Engineer: The target is a DUF86 domain-containing protein from Bacillales.

Target sequence: MARHTAKGKRFEGLIERADKALDNGYCIEASTIYYAILEERLISVLTKFGCTIDRWQKMHYCINKLKTLTATNSLARAAFDTSLLDTMDAWRDRRNEVIHDFAKMDIPYNDIEEWAKEGKSLLRQFNAAAMRLKKRIS

Starting nanobody, numbered sequentially like the target: QVQLQESGGGLVQPGGSLRLSCAASGFTISSSFLRWYRQAPGEEREFVAFIAGKENYKNYADSVKGRFTISRDNGKNTLYLQMNSLKPEDTAVYFCVADIGEFDDSWGQGTQVTVSS

Analyst: All structures and outcomes here are model predictions, with no experiment behind them.

Engineer: The first round changes the nanobody by G53W/K54Y/F103E/D105G. Phe103, in CDR3, lies against target Lys7, Gly8, Phe11, Glu40, Arg41 and Ser44; the others make only glancing contact.

Analyst: It ranks far below the starting baseline, with no reliable pose. Burying a charge beside target Phe11 may be costly.

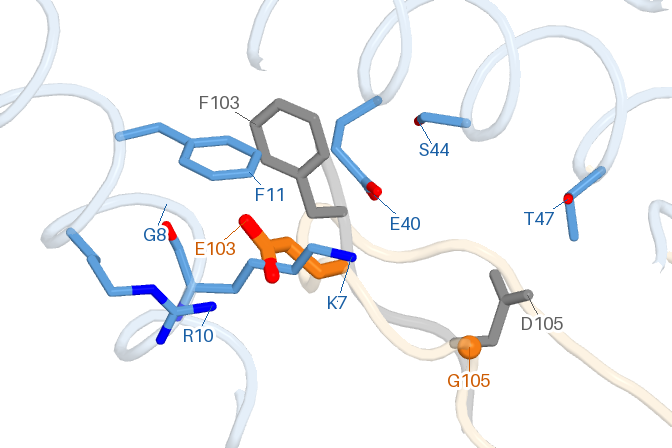
F103E/D105G overlaid on the earlier pose near target Phe11 and Thr47, with old side chains gray, new ones orange and target residues blue. In every panel, a dashed line is a polar contact in that particular model; some don't hold up in repeat predictions, and the text doesn't count them.

Engineer: What about S30Y/F33Y/Y57R/F103L? Phe33, in CDR1, meets target Lys48, Phe49, Leu133 and Ile137, while Tyr57, in CDR2, meets target Ser74 and Leu75.

Analyst: Predicted affinity is much lower, and the placement is uncertain. Added polarity against these largely greasy surfaces could be responsible.

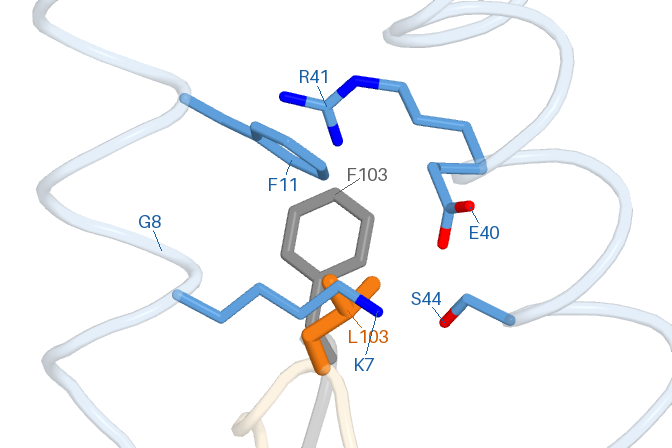
F103L overlaid on the earlier pose near target Phe11 and Arg41.

Engineer: Next is F50W/I100Q/E102S/F103Y. Phe50 touches target Lys48 and Phe49, and Glu102 forms a salt bridge with target Arg41.

Analyst: This is expected to hurt badly. No convincing complex emerges, so the four effects cannot be separated.

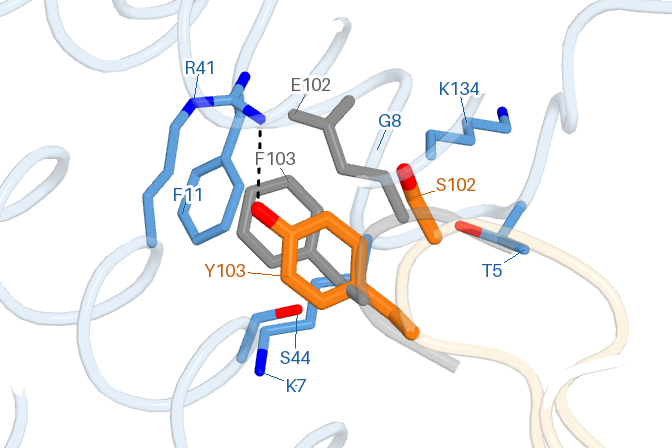
F103Y/E102S near target Phe11, Arg41 and Ser44.

Engineer: And K54R/D104T/D105S? Asp104 rests against target His4 and hydrogen-bonds to the backbone of target Thr5.

Analyst: It ranks far lower, without a dependable pose. Removing two acids near the target's basic N-terminal stretch may weaken electrostatic attraction.

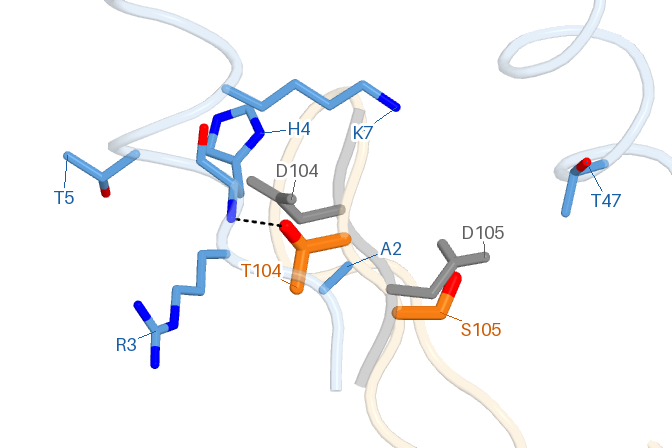
D104T/D105S near target Arg3, His4 and Thr5.

Engineer: Consider S32D/F33N/D99N/F103N. Besides both phenylalanines, it replaces Asp99, which pairs with target Lys48 and Lys134.

Analyst: Predicted affinity falls sharply, and the docking is unresolved. Small, neutral amides probably replace neither the rings' bulk nor the acid's charge.

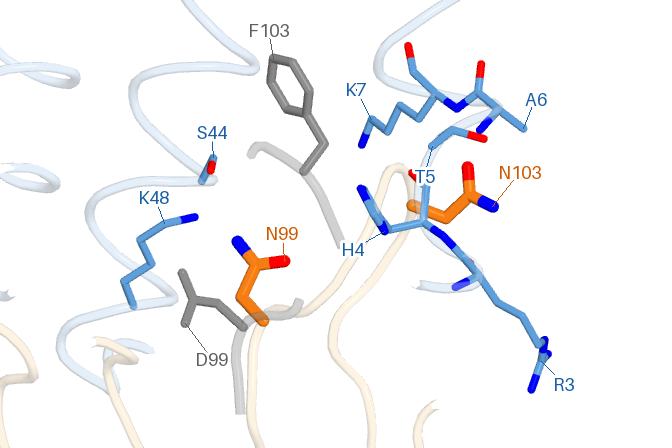
F103N/D99N overlaid on the earlier pose near target Lys7, Ser44 and Lys48.

Engineer: K54M/D99I/F103M puts hydrophobic residues at the lysine-pairing position 99 and at 103, beside target Phe11. How does it fare?

Analyst: It ranks far lower, with no trustworthy placement. Isoleucine cannot balance the target lysines, which may contribute.

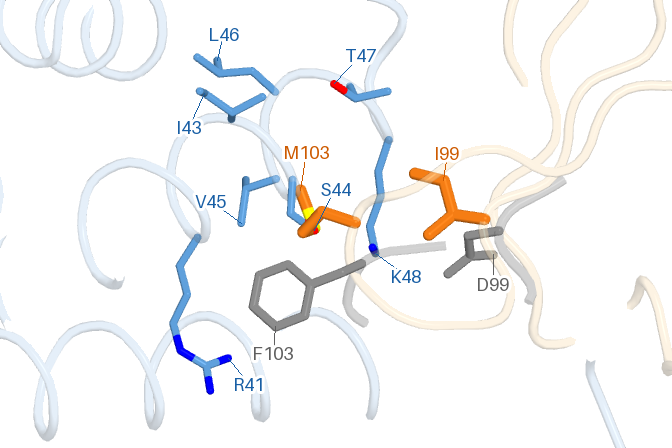
F103M/D99I overlaid on the earlier pose near target Arg41, Ser44 and Lys48.

Engineer: Now S31G/S32K/F33W/F103W enlarges both rings. Ser31 touches target Ser138, and its backbone bonds to target Lys134.

Analyst: The expected harm is large, and no pose is convincing. The new Lys32 might repel target Lys134, though any of the changes could be responsible.

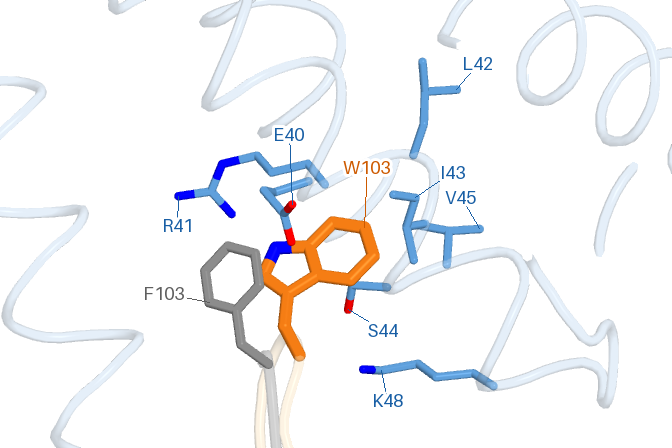
F103W overlaid on the earlier pose near target Arg41, Ser44 and Lys48.

Engineer: What of T28S/N56D/K58T/F103W? Of these residues, only Phe103 touches the target consistently, around Phe11.

Analyst: It ranks higher and becomes the baseline. Trp103 keeps most of the old contacts and reaches target Ile37, while the other three stay clear of the interface. The larger ring plausibly fills the site better, though the accompanying shift toward negative charge could also matter.

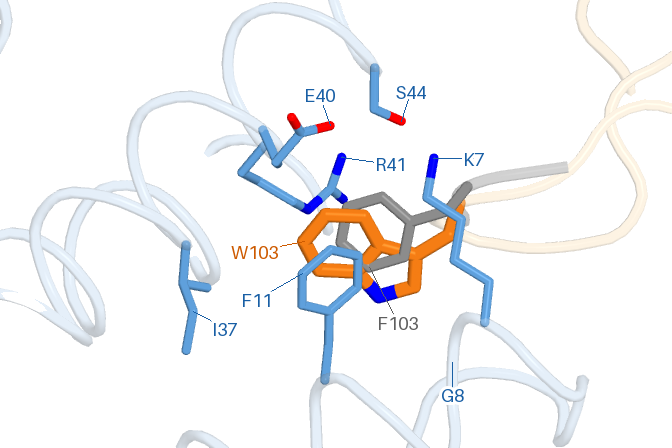
F103W near target Phe11, Ile37 and Arg41.

Engineer: From there comes S31F/F33E/E102Y/W103N. Phe33 and Trp103 occupy their separate patches, and Glu102 contacts target Arg41 and Met131.

Analyst: Predicted affinity is far lower, with no settled pose. Making both aromatic positions polar probably sacrifices too much hydrophobic contact.

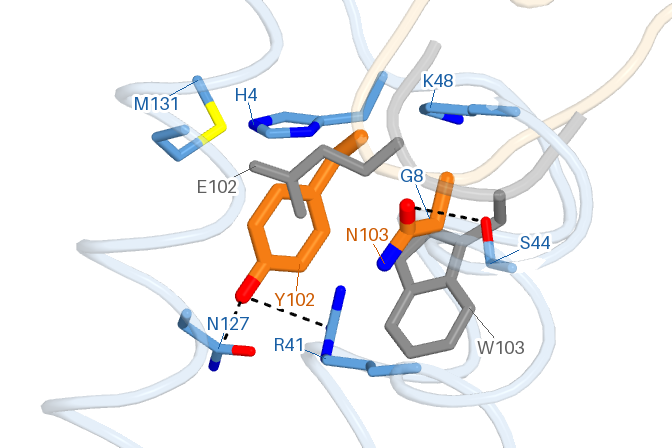
W103N/E102Y near target Arg41, Asn127 and Met131.

Engineer: How about S31R/F33S/F50L? Both phenylalanines lean on target Lys48 and Phe49.

Analyst: It falls far below the baseline in rank and cannot be placed reliably. Smaller side chains may leave target Phe49 poorly covered.

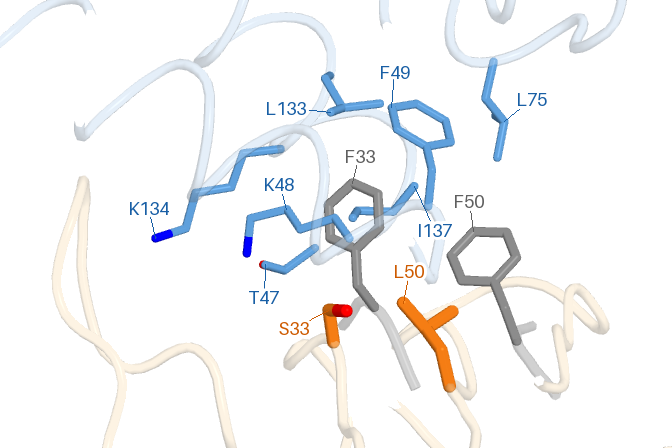
F33S/F50L near target Lys48, Phe49 and Ile137.

Engineer: Then F33W/R35Y/Y57K/I100D. Arg35 bonds to the backbone of target Thr47, and Tyr57 now contacts target Leu75 and Arg136.

Analyst: These changes are expected to hurt greatly, and the pose is uncertain. Tyr35 may not reproduce arginine's bond, and Lys57 could repel target Arg136.

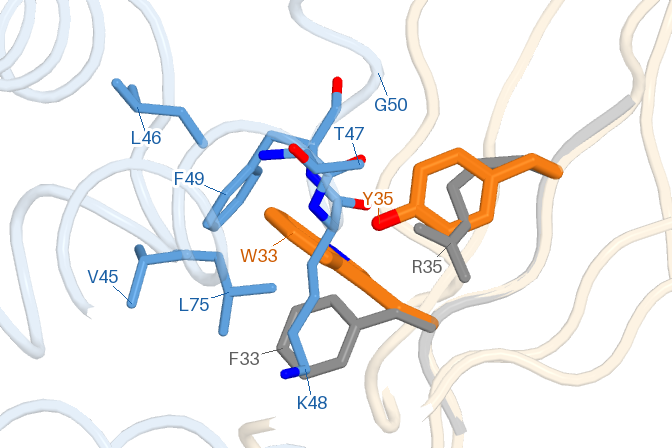
F33W/R35Y overlaid on the earlier pose near target Thr47, Lys48 and Phe49.

Engineer: Next, F33W/Y57N/E102L alters the ring beside target Phe49, the tyrosine beside target Leu75 and the acid paired with target Arg41.

Analyst: Predicted affinity is much higher, making this the baseline. Trp33 adds target Leu75, and Asn57 hydrogen-bonds to target Ser74. Leu102 gives up the salt bridge to lie against target Ala130, Met131 and Lys134, while Trp103 gains target Phe126 and Asn127. Better hydrophobic contact along that helix may outweigh the lost charge pair.

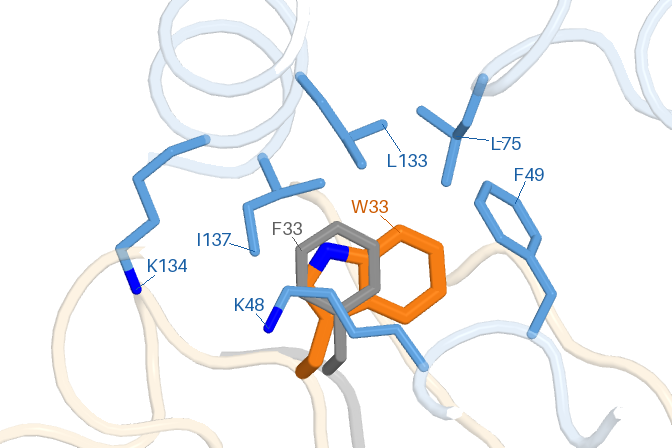
F33W near target Phe49, Leu75 and Ile137.

Engineer: What does W33F do alone? Trp33 touches target Lys48, Phe49, Leu75, Leu133 and Ile137.

Analyst: The reversal ranks higher and is carried forward. Phe33 trades target Leu75 for Lys134, and the backbone of nanobody Gly101 gains a bond to target Lys48. The smaller ring seems to seat better, so the previous gain probably comes from Y57N, E102L or both.

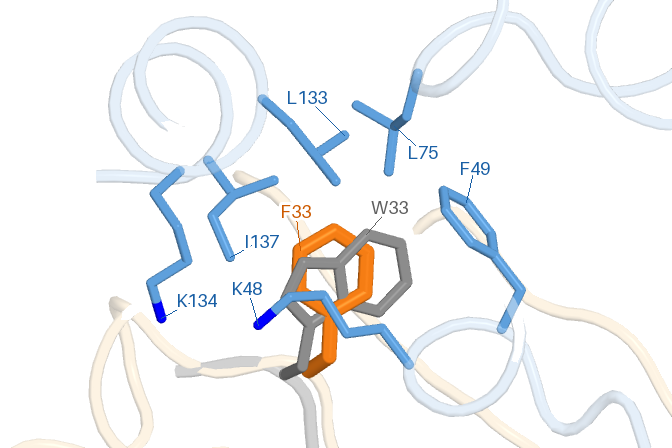
W33F near target Phe49, Leu75 and Lys134.

Engineer: Now S31G/S32K/F33W/N57I. Asn57 hydrogen-bonds to target Asn73 and Ser74, and both Ser31 and Phe33 contact target Lys134.

Analyst: Predicted affinity drops steeply. Ile57 still touches target Leu75 but cannot make those hydrogen bonds. Gly31 loses the bond to target Lys134, and Trp33 returns to target Leu75. The missing polar contacts probably add to tryptophan's cost.

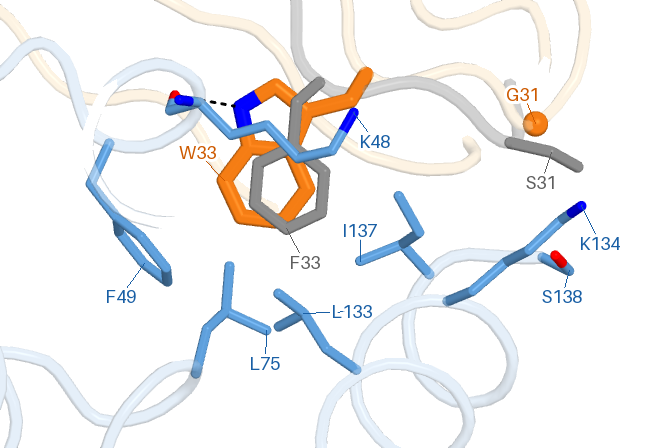
F33W/S31G near target Leu75, Lys134 and Ser138.

Engineer: And S30F/S31F/F33M? Ser30 only grazes target Ile137, while Ser31 and Phe33 meet target Lys134.

Analyst: It ranks far lower. Met33 keeps most of the ring's partners, but positions 31 and 33 both lose target Lys134, and nanobody Asp99 loses its salt bridge to target Lys48. The added rings make little contact, apparently too little to compensate.

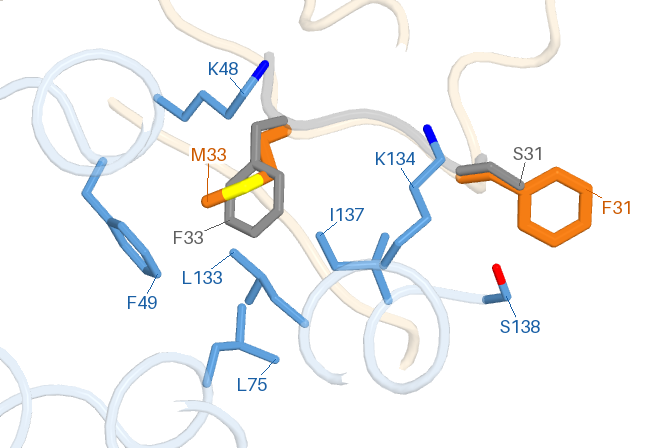
F33M/S31F near target Lys48, Lys134 and Ser138.

Engineer: R35K/D99N/S106T makes three conservative swaps. Arg35 bonds to the target backbone at Thr47 and Lys48, Asp99 bridges the two target lysines, and Ser106 bonds to target His4.

Analyst: Together they are expected to hurt considerably. Lys35 keeps only the bond to target Thr47, Asn99 replaces the salt bridges with hydrogen bonding to target Lys48, and Thr106 merely brushes target His4. Similar shapes seem unable to stand in for the original charge and bonding geometry.

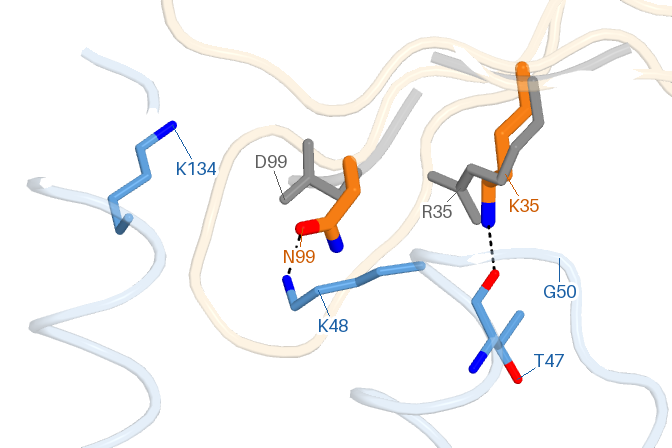
R35K/D99N near target Thr47, Lys48 and Lys134.

Engineer: What about F33A/R35E/A52L? Phe33 and Arg35 both contact target Lys48, and Ala52 sits at the edge of target Leu75 and Ile137.

Analyst: Predicted affinity is far lower, with no credible pose. Ala33 probably leaves a gap, and glutamate cannot donate arginine's hydrogen bonds.

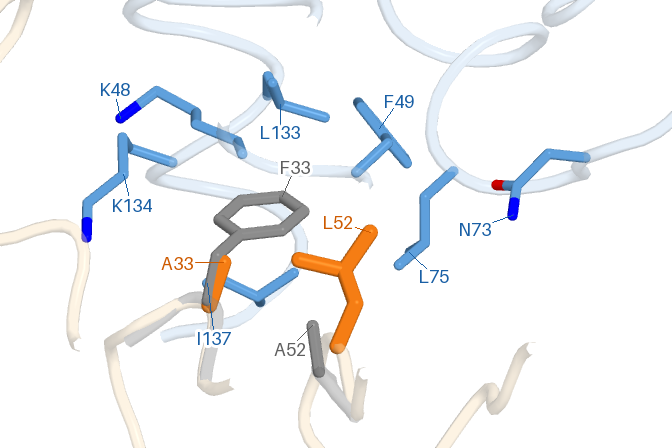
F33A/A52L overlaid on the earlier pose near target Phe49, Leu75 and Ile137.

Engineer: Which design is best overall?

Analyst: The one after W33F, which carries T28S/N56D/Y57N/K58T/E102L/F103W. It ranks far above the start, with a confidently predicted interface.

Final sequence: QVQLQESGGGLVQPGGSLRLSCAASGFSISSSFLRWYRQAPGEEREFVAFIAGKEDNTNYADSVKGRFTISRDNGKNTLYLQMNSLKPEDTAVYFCVADIGLWDDSWGQGTQVTVSS

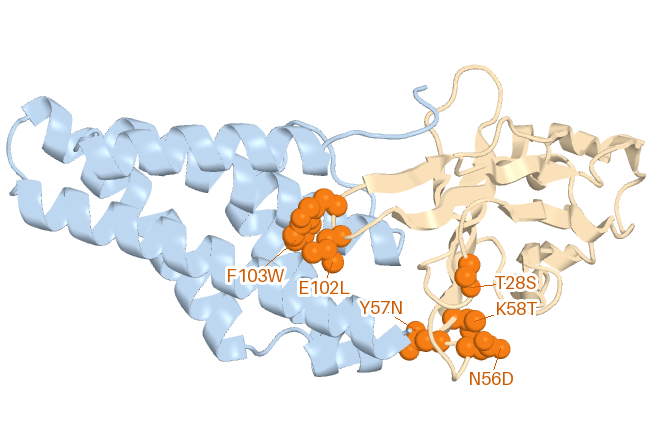
The final complex, with the target pale blue, the nanobody pale orange and side chains differing from the start as orange spheres.

Engineer: What does this target want from a binder?

Analyst: The predictions favor two aromatic anchors: Phe33 against target Phe49, Leu133 and Ile137, and Trp103 beside target Phe11, Arg41 and Phe126. They also favor hydrophobic Leu102 near target Met131 and small, polar Asn57 near target Asn73 and Ser74. Around these, Asp99 pairs with target Lys48 and Lys134, Arg35 bonds to the target backbone, and nanobody residues 104 to 107 hydrogen-bond along the target's N-terminal stretch.

They disfavor small or polar replacements for the anchors, removing the charge at 99, and bulky residues at 31. Only the preference for phenylalanine over tryptophan at 33 is isolated; the rest is inferred from grouped changes.